Student: The target is a TraB/GumN family protein from Bacteroidota: MRNRFALLLFLLGTLAYGQSKNKILVIGTFHFHLVQSQFGIDFDINSKDNQQEISHIIDQIIDYKPTKIFVEWEYSKQQELDELYTMYLKDKTFTSIKKKYGENETMYFESEVQQIGFKLAERLKQDKLYAFDYFLEEPNDLIMQAIEKANQGDLMNEIQHDFGEYAQLLLSKFQQEKSIKELLLFFNNKELEDRLNTGYISLFNRIGSKEDFSGAYFVSERNKRNLYMYSLIQKQLNKEDERIVVIVGGQHSAGFRDFIRDDKNVERIELEEILN

The starting design is a 68-residue minibinder: MTEEERQRQLRARFILVKLAGMDYASEKLSKAFAEFLKTVDIDNVTEDDVEELKGILDEGQKDLREGR

Co-folded model of the target and the binder:
């Protein structure tokens, strides 16, 4: 009888605790500063139309009310990120940054880090953005040697076909679609991200003869980088951070889906819930 | 096709898959790769072609290591 109150209080406490999750909006990107050179298409983030669309995207993210903004910047270079953001805040332009780095160093002022991240942070009156990238060198020589030694021409054909189809989907979308909003929605589509993830575990993992684990090592190093990046985000979350934004390249966004699914303290918010 | 030609094709195709991804593309790397694609005879990859592809890949990794 008296233990019914203790059980009831425990159940009420458990329900309240189970509702307290950090909400993470992950925005997978295609690196705005690289699109024209990589795909051979006419794309200028600085055009009037693109800047207006960026402003509308930011307005919708503001309505989500994030408390922290995480960007794909090397975690050990947080001070560099802080300096760049301070330079932007001076006059809300990239003039000082261009003067310091030169107009050809577009990663410092034309990427999604600045074009979404800095602009969003400034509009929200936030003092900083959070660096979470972790550099890990891929063992490309090891993999090339393993494919050669095992004479895996048929597997290489499957890899080339699978990743070639993915690349063709991207190219076709860039040729058809000029809207940054629609491109971002495409890159954050769960089916597309699952397709990318499947290619690594299904194909690269098989590189090497029976006792040559070079393929599995390659896939594990890729997963290790994504996991370290996710750990850097987790370590900077407080319970007060009800809603956050993560701006990251699409392959990392795809890698985070499994981590977020399995993280009991976090709930993923899909970009299509934010952008209309 | 000789064994040497076959191994060259395998190396080239792996590097092409790596470079076609967006994960490590810098503007410099993207331009170098795009220029290579305009001139390569994919059916007759030479040792010079493989060396160029490998050079692009290695330079890209160096840029990422140095935080560029």
């Amino acid at each position: 009888m008296r233990n019914r109150f203790a059980l009831l209080l425990f159940l009420l406490g458990t329900l309240a605790y189970g509702q307290s999750k950090n909400k993470i909006l992950v925005i997978g990107t295609f690196h705005f500063h690289l699109v024209q050179s990589q795909f051979g298409i006419d794309f200028d983030i600085n055009s009037k139309d693109n800047q207006q669309e960026i402003s509308h995207i930011i307005d919708q993210i503001i309505d989500y009310k994030p408390t922290k903004i995480f960007v794909e910047w090397e975690y050990s270079k947080q001070q560099e990120l802080d300096e760049l953001y301070t330079m932007y805040l001076k006059d809300k332009t990239f003039t000082s940054i261009k003067k310091k780095y030169g107009e050809n160093e577009t990663m410092y002022f034309e990427s999604e880090v600045q074009q979404i991240g800095f602009k969003l942070a400034e509009r929200l009156k936030q003092d900083k953005l959070y660096a979470f990238d972790y550099f890990l060198e891929e063992p490309n020589d090891l993999i090339m040697q393993a494919i050669e030694k095992a004479n895996q021409g048929d597997l290489m054909n499957e890899i080339q076909h699978d990743f070639g189809e993915y690349a063709q989907l991207l190219l076709s979308k860039f040729q058809q679609e000029k809207s940054i909003k629609e491109l971002l929605l495409f890159f954050n589509n769960k089916e597309l991200e699952d397709r990318l993830n499947t290619g690594y575990i299904s194909l690269f993992n098989r590189i090497g003869s029976k006792e040559d684990f070079s393929g599995a090592y390659f896939v594990s190093e890729r997963n290790k980088r994504n996991l370290y990046m996710y750990s850097l985000i987790q370590k900077q979350l407080n319970k007060e951070d009800e809603r956050i934004v993560v701006i990251v390249g699409g392959q990392h966004s795809a890698g985070f889906r499994d981590f977020i699914r399995d993280d009991k303290n976090v709930e993923r918010i899909e970009l299509e819930e934010i952008l209309n | 096709m000789t064994e040497e030609e076959r191994q060259r094709q395998l190396r080239a195709r792996f590097i092409l898959v790596k470079l076609a991804g967006m994960d490590y593309a810098s503007e410099k790397l993207s331009k170098a790769f795009a220029e290579f694609l305009k001139t390569v005879d994919i059916d007759n990859v030479t040792e010079d072609d493989v060396e160029e592809l490998k050079g692009i890949l290695d330079e890209g990794q160096k840029d990422l290591r140095e935080g560029r």

How does it sit?

Tutor: Its first helix lays Phe14 and Val17 against a hydrophobic patch that includes target Ile143, Met144 and Phe163. A loop and the second helix pass target Ser37 and Gln38, while the third helix meets target Glu137 and Asp141. All structures and binding effects here are computed, not measured.

Student: Take glutamine in place of Gly67, a binder tail residue that grazes target Lys77, Met107 and Tyr108. Which design binds more strongly?

Tutor: Neither; the predictions look equivalent. Gln67 hydrogen-bonds to target Lys77 through its backbone, which needs no particular side chain. Glycine stays.

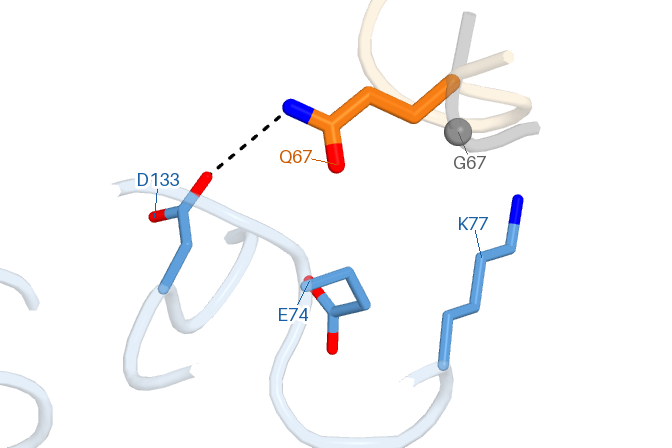
Glutamine in place of Gly67 near target Lys77, with old side chains gray, new ones orange and target residues blue. Throughout, dashed lines are the polar contacts of just the one model drawn; only those that persist from model to model count as bonds in the text.

Student: The binder's first-helix Lys18 pairs with target Glu138 and touches target Phe218. Is arginine in its place beneficial, detrimental or neutral?

Tutor: Beneficial, by prediction, and it is kept. Arg18 retains both contacts, hydrogen-bonds to target Asn140 and reaches target Phe204. Its broad, flat guanidinium probably suits this mixed polar and aromatic site.

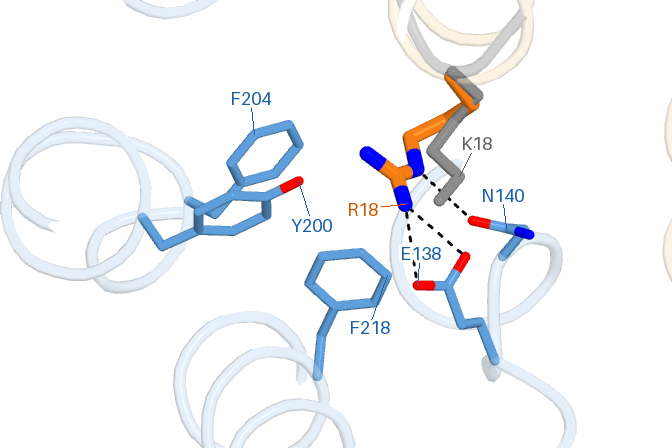
Arginine in place of Lys18, with target Glu138, Asn140, Phe204 and Phe218.

Student: Binder Arg13 lies against target Met156 and Gln160, hydrogen-bonding to the latter and to target Asn157. True or false: lysine in its place binds less tightly than the best design so far?

Tutor: False; predicted binding is roughly equal. Lys13 drops only the hydrogen bond to target Gln160, which seems dispensable. Arginine stays.

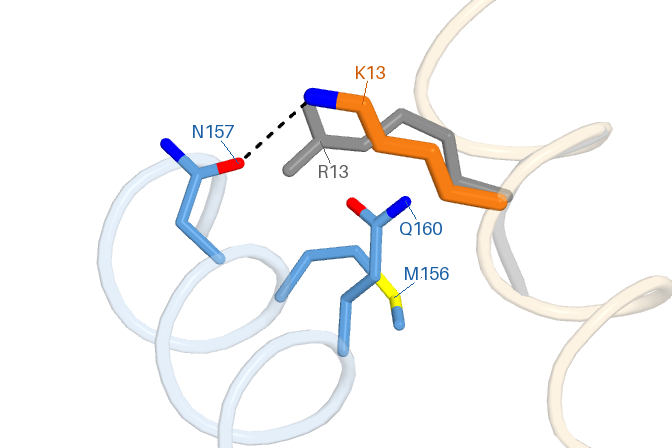
Lysine in place of Arg13, with target Met156, Asn157 and Gln160.

Student: Does proline in place of Ala25, which brushes target His33 and Met107 from the binder's loop, cost anything?

Tutor: Yes, predicted binding falls, so alanine stays. Pro25 only skims target Met107. The contacts explain little; perhaps its rigid ring strains this loop.

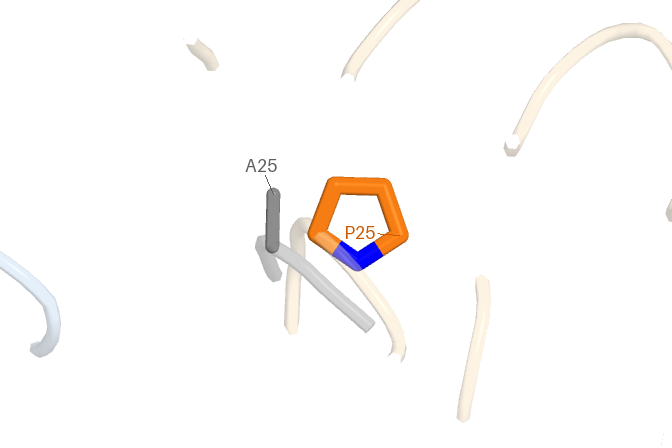
Proline in place of Ala25, with no target residue close enough to draw.

Student: Next come lysine in place of Arg13, serine in place of Gly21, asparagine in place of Tyr24 and alanine in place of Leu37. Binder Arg13 sits as before, Tyr24 grazes target Leu34 and Gln38, and the others lack steady contacts. Which design is stronger?

Tutor: The variant is predicted stronger, and all four mutations carry forward. Ser21 meets target Phe163, and Asn24 meets target His31. Either may help, but neither is tested alone here.

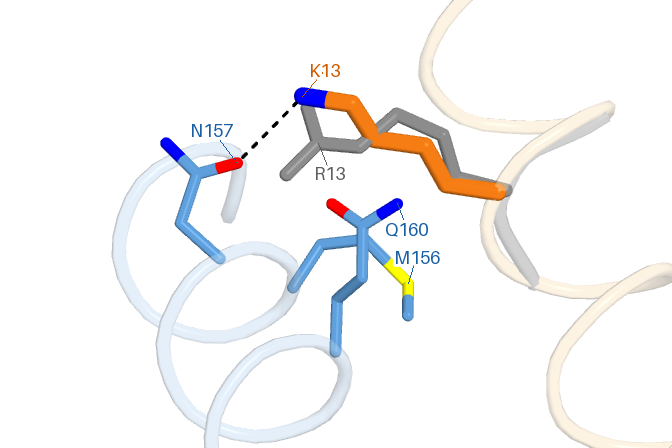
Lysine in place of Arg13, beside target Met156, Asn157 and Gln160.

Student: Binder Ala25 now brushes target Leu34 and Gln38. How would you label proline in its place here?

Tutor: Beneficial in the prediction, so it is kept. Pro25 settles against both residues. The same mutation gives the opposite result, probably because the altered loop now presents the ring to the target.

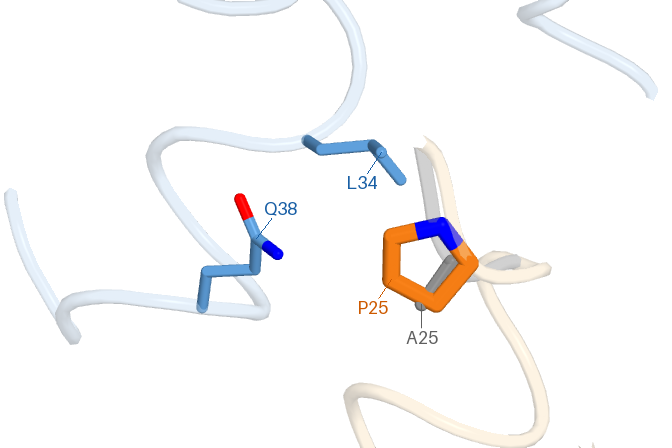
Proline in place of Ala25, with target Leu34 and Gln38.

Student: The binder's third-helix Lys54 pairs with target Asp141 and leans on target Met144. Is it true that glutamate in its place binds less tightly?

Tutor: True, as modelled, so lysine stays. Glu54 loses both contacts, and the target's aspartate likely repels it.

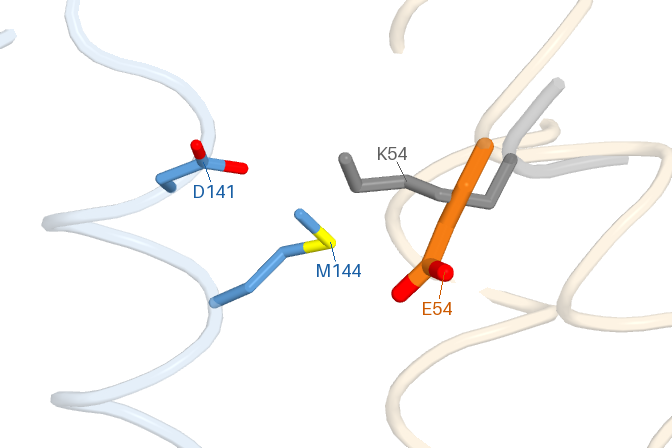
Glutamate in place of Lys54, with target Asp141 and Met144.

Student: The binder's terminal Arg68 contacts target Met107 and Tyr108, pairs with target Asp133 and sits near target Arg225. Does asparagine in its place cost anything?

Tutor: No, predicted binding holds, though arginine stays. Asn68 merely grazes target Met107. Perhaps the tail contributes little, or relieved repulsion offsets the lost salt bridge.

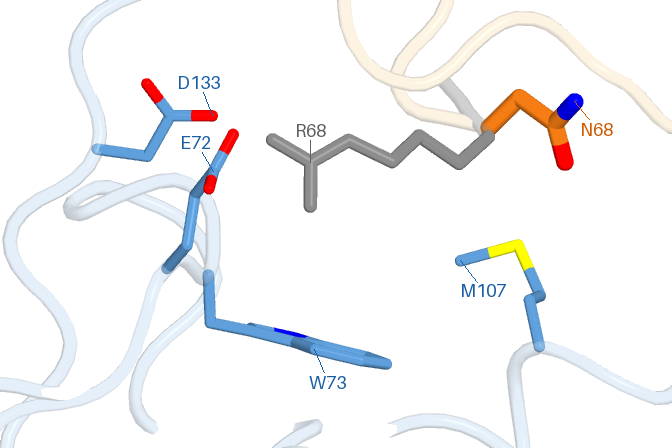
Asparagine in place of Arg68, with target Met107 and Asp133.

Student: Consider lysine in place of Arg18, tyrosine in place of Asn24, alanine in place of Leu29 and glutamine in place of Glu59. Binder Arg18 occupies its polar and aromatic site, Asn24 touches target His31, and the others have no steady partner. How does this rank?

Tutor: The best design so far is predicted far stronger and stays. Lys18 loses target Asn140 and Phe204, while Tyr24 trades target His31 for hydrogen bonds to target Glu138 and Asn140. These two reversions are the likeliest causes.

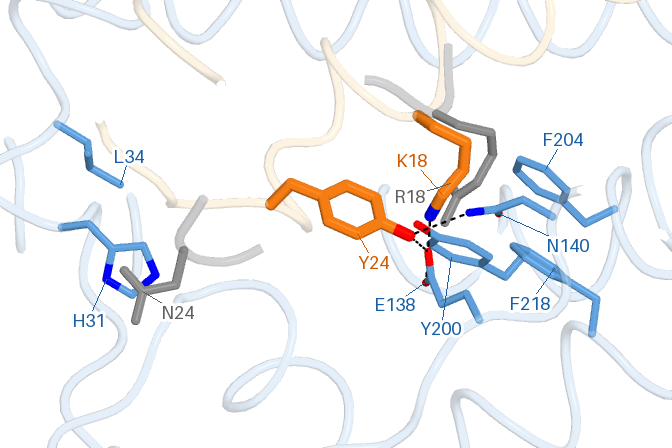
Lysine in place of Arg18 and tyrosine in place of Asn24, with target His31, Glu138 and Asn140.

Student: Now take alanine in place of Ser30, isoleucine in place of Val40, alanine in place of Gly55 and glutamine in place of Leu64. Only Ser30 and Leu64 have steady partners, target Ser37 and Phe135 respectively. Which label fits?

Tutor: Beneficial, as computed, and all four carry forward. Both contacts persist, and binder Gln61 gains a hydrogen bond to target Glu137. The alanines may steady their helices, but no single mutation can be credited.

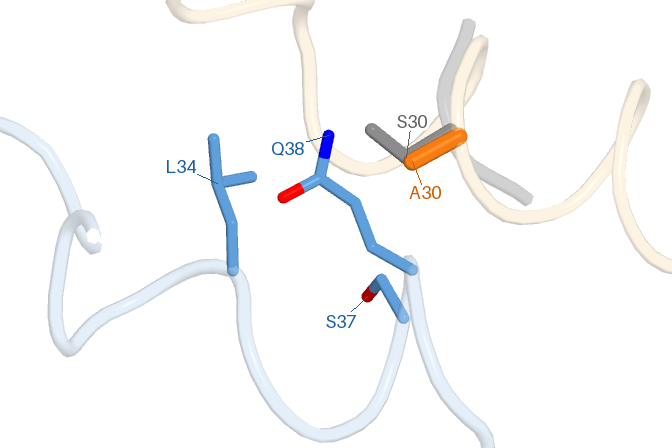
Alanine in place of Ser30, with target Leu34, Ser37 and Gln38.

Student: Binder Asn24 now touches target His31 and hydrogen-bonds to target His33. True or false: tyrosine in its place, alone, weakens binding?

Tutor: True, by prediction, so asparagine stays. Tyr24 shifts to target Gln38, and binder Pro25 loses its packing. The bulky ring seems to unseat the loop, which could also explain proline's earlier setback.

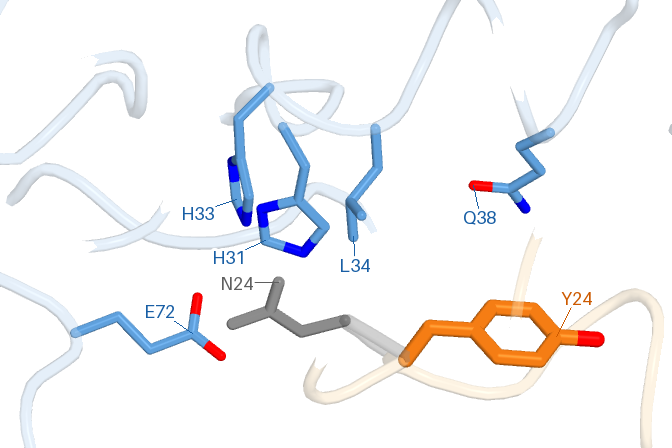
Tyrosine in place of Asn24, with target His31, His33 and Gln38.

Student: What about asparagine in place of Ala30, threonine in place of Lys54, lysine in place of Arg65 and tyrosine in place of Arg68? Their present partners include target Ser37, Asp141, Glu137 and Met107, respectively. Is there a cost?

Tutor: Yes, a large predicted loss, and none is kept. Asn30 hydrogen-bonds to target Ser37 and Tyr68 meets target Glu74, but binder positions 54 and 65 lose their salt bridges, which plausibly matters more.

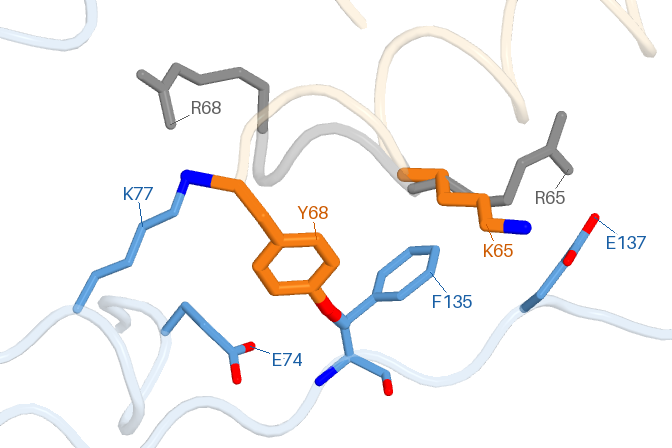
Tyrosine in place of Arg68 and lysine in place of Arg65 near target Glu74 and Glu137, with the old binder laid onto the new pose.

Student: Take isoleucine in place of Phe14, phenylalanine in place of Met22, arginine in place of Lys54 and glutamate in place of Arg65. Binder Phe14 covers the hydrophobic patch, Met22 brushes target Gln38, and the others form those salt bridges. Which design is stronger?

Tutor: The best design so far, by a wide predicted margin, so it stays. Arg54 keeps its bridge, but Glu65 faces the like charge of target Glu137. Ile14 still meets the patch but loses target Asn140. Repulsion and the missing ring may both contribute.

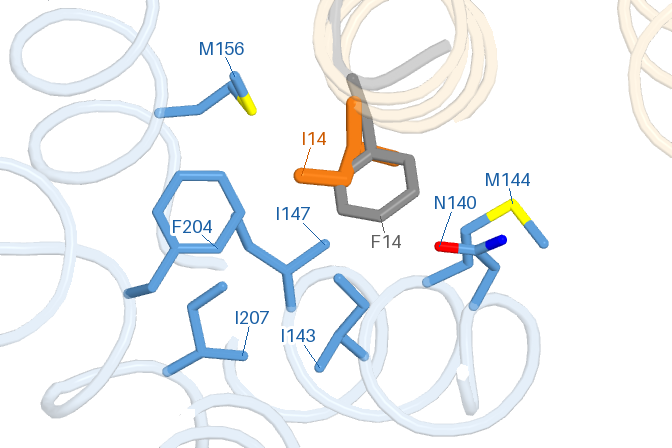
Isoleucine in place of Phe14, with target Asn140, Ile143, Met144 and Met156.

Student: Consider arginine in place of both Gln7 and Gln9, aspartate in place of Arg11 and valine in place of Ala30. Binder Gln7 grazes target Glu148, Arg11 pairs with it, Gln9 lacks a partner and Ala30 touches target Ser37. Your label?

Tutor: Detrimental in the prediction; none is kept. Arg7 reaches target Glu148 and Val30 adds target Gln38, but Asp11 turns a salt bridge into a like-charge pairing, the likeliest cause.

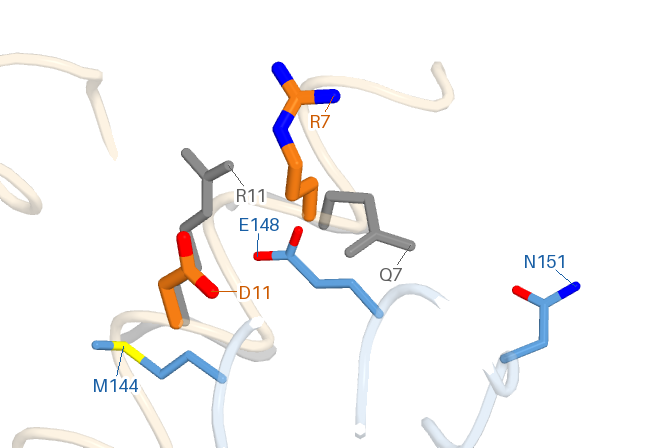
Aspartate in place of Arg11 and arginine in place of Gln7, with target Met144 and Glu148.

Student: Now take lysine in place of Arg11, methionine in place of Ser21, leucine in place of Asp23 and aspartate in place of Pro25. Binder Arg11 pairs with target Glu148, Ser21's backbone bonds to target Gln251, Asp23 bonds to target His31 and His252, and Pro25 rests on target Leu34 and Gln38. Is it true that binding weakens?

Tutor: True, predicted binding drops sharply, and none is kept. The variant cannot be placed reliably, so its contacts are unknown. Disruption of the loop's fit is one possibility.

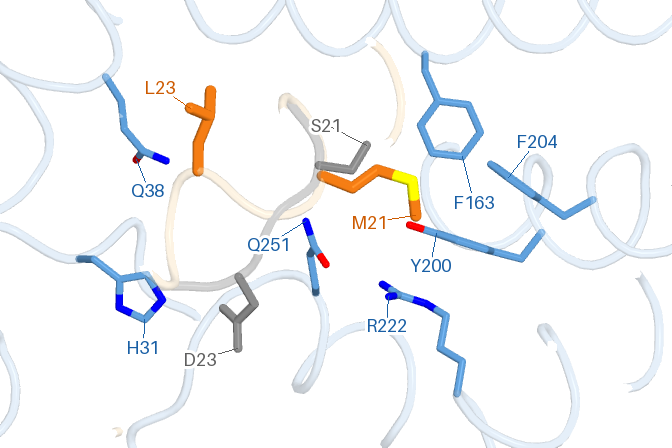
Leucine in place of Asp23 and methionine in place of Ser21, laid onto the earlier design's pose near target His31 and Gln251.

Student: Consider valine in place of Lys13, arginine in place of Ile42 and histidine in place of both Asn24 and Glu66. Binder Lys13 bonds to target Asn157, Ile42 skims target Gln160, Asn24 meets target His31 and His33, and Glu66's backbone bonds to target Lys77. Does this cost anything?

Tutor: Yes, much predicted binding is lost, so none carries forward. No trustworthy arrangement emerges, so contacts cannot explain why, though position 24 again receives a ring.

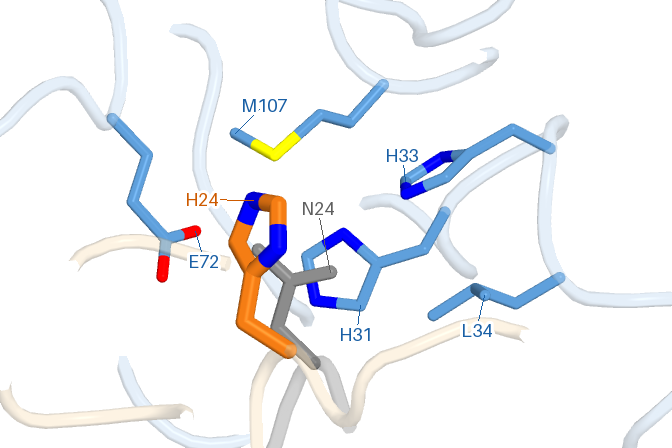
Histidine in place of Asn24, with target His31 and His33.

Student: Which design is best overall?

Tutor: The one carrying Lys13, Arg18, Ser21, Asn24, Pro25, Ala30, Ala37, Ile40, Ala55 and Gln64. It is predicted to bind far better than the start, with a confidently modelled interface: MTEEERQRQLRAKFILVRLASMDNPSEKLAKAFAEFAKTIDIDNVTEDDVEELKAILDEGQKDQREGR

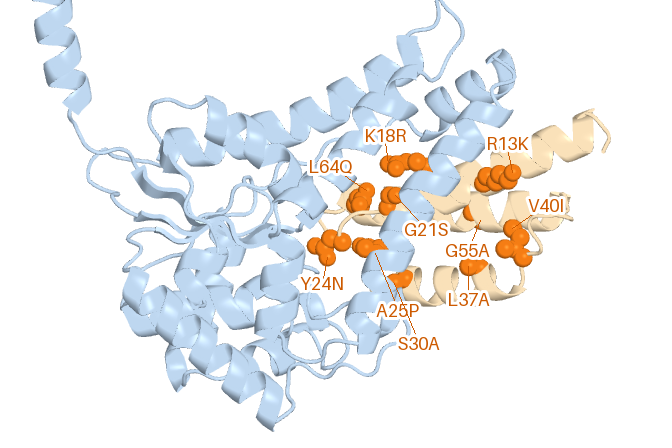
The final complex, with the target pale blue, the binder pale orange and side chains that differ from the start as orange spheres.

Student: What does this target want from a binder?

Tutor: The predictions favor a first helix with Phe14 and Val17 on the hydrophobic patch and arginine at 18, while position 13 accepts lysine or arginine. In the binder's loop, they favor polar Asp23 and compact Asn24 beside the target's histidines, with Pro25 helping once the loop is seated. They also favor positive side chains at binder positions 11, 54 and 65, facing target Glu148, Asp141 and Glu137. Evidence for 11, 14, 23 and 65 comes only from combined mutations, and for 17 only from contacts. The tail appears tolerant. Avoid acids opposite those target acids, and bulky rings at binder position 24.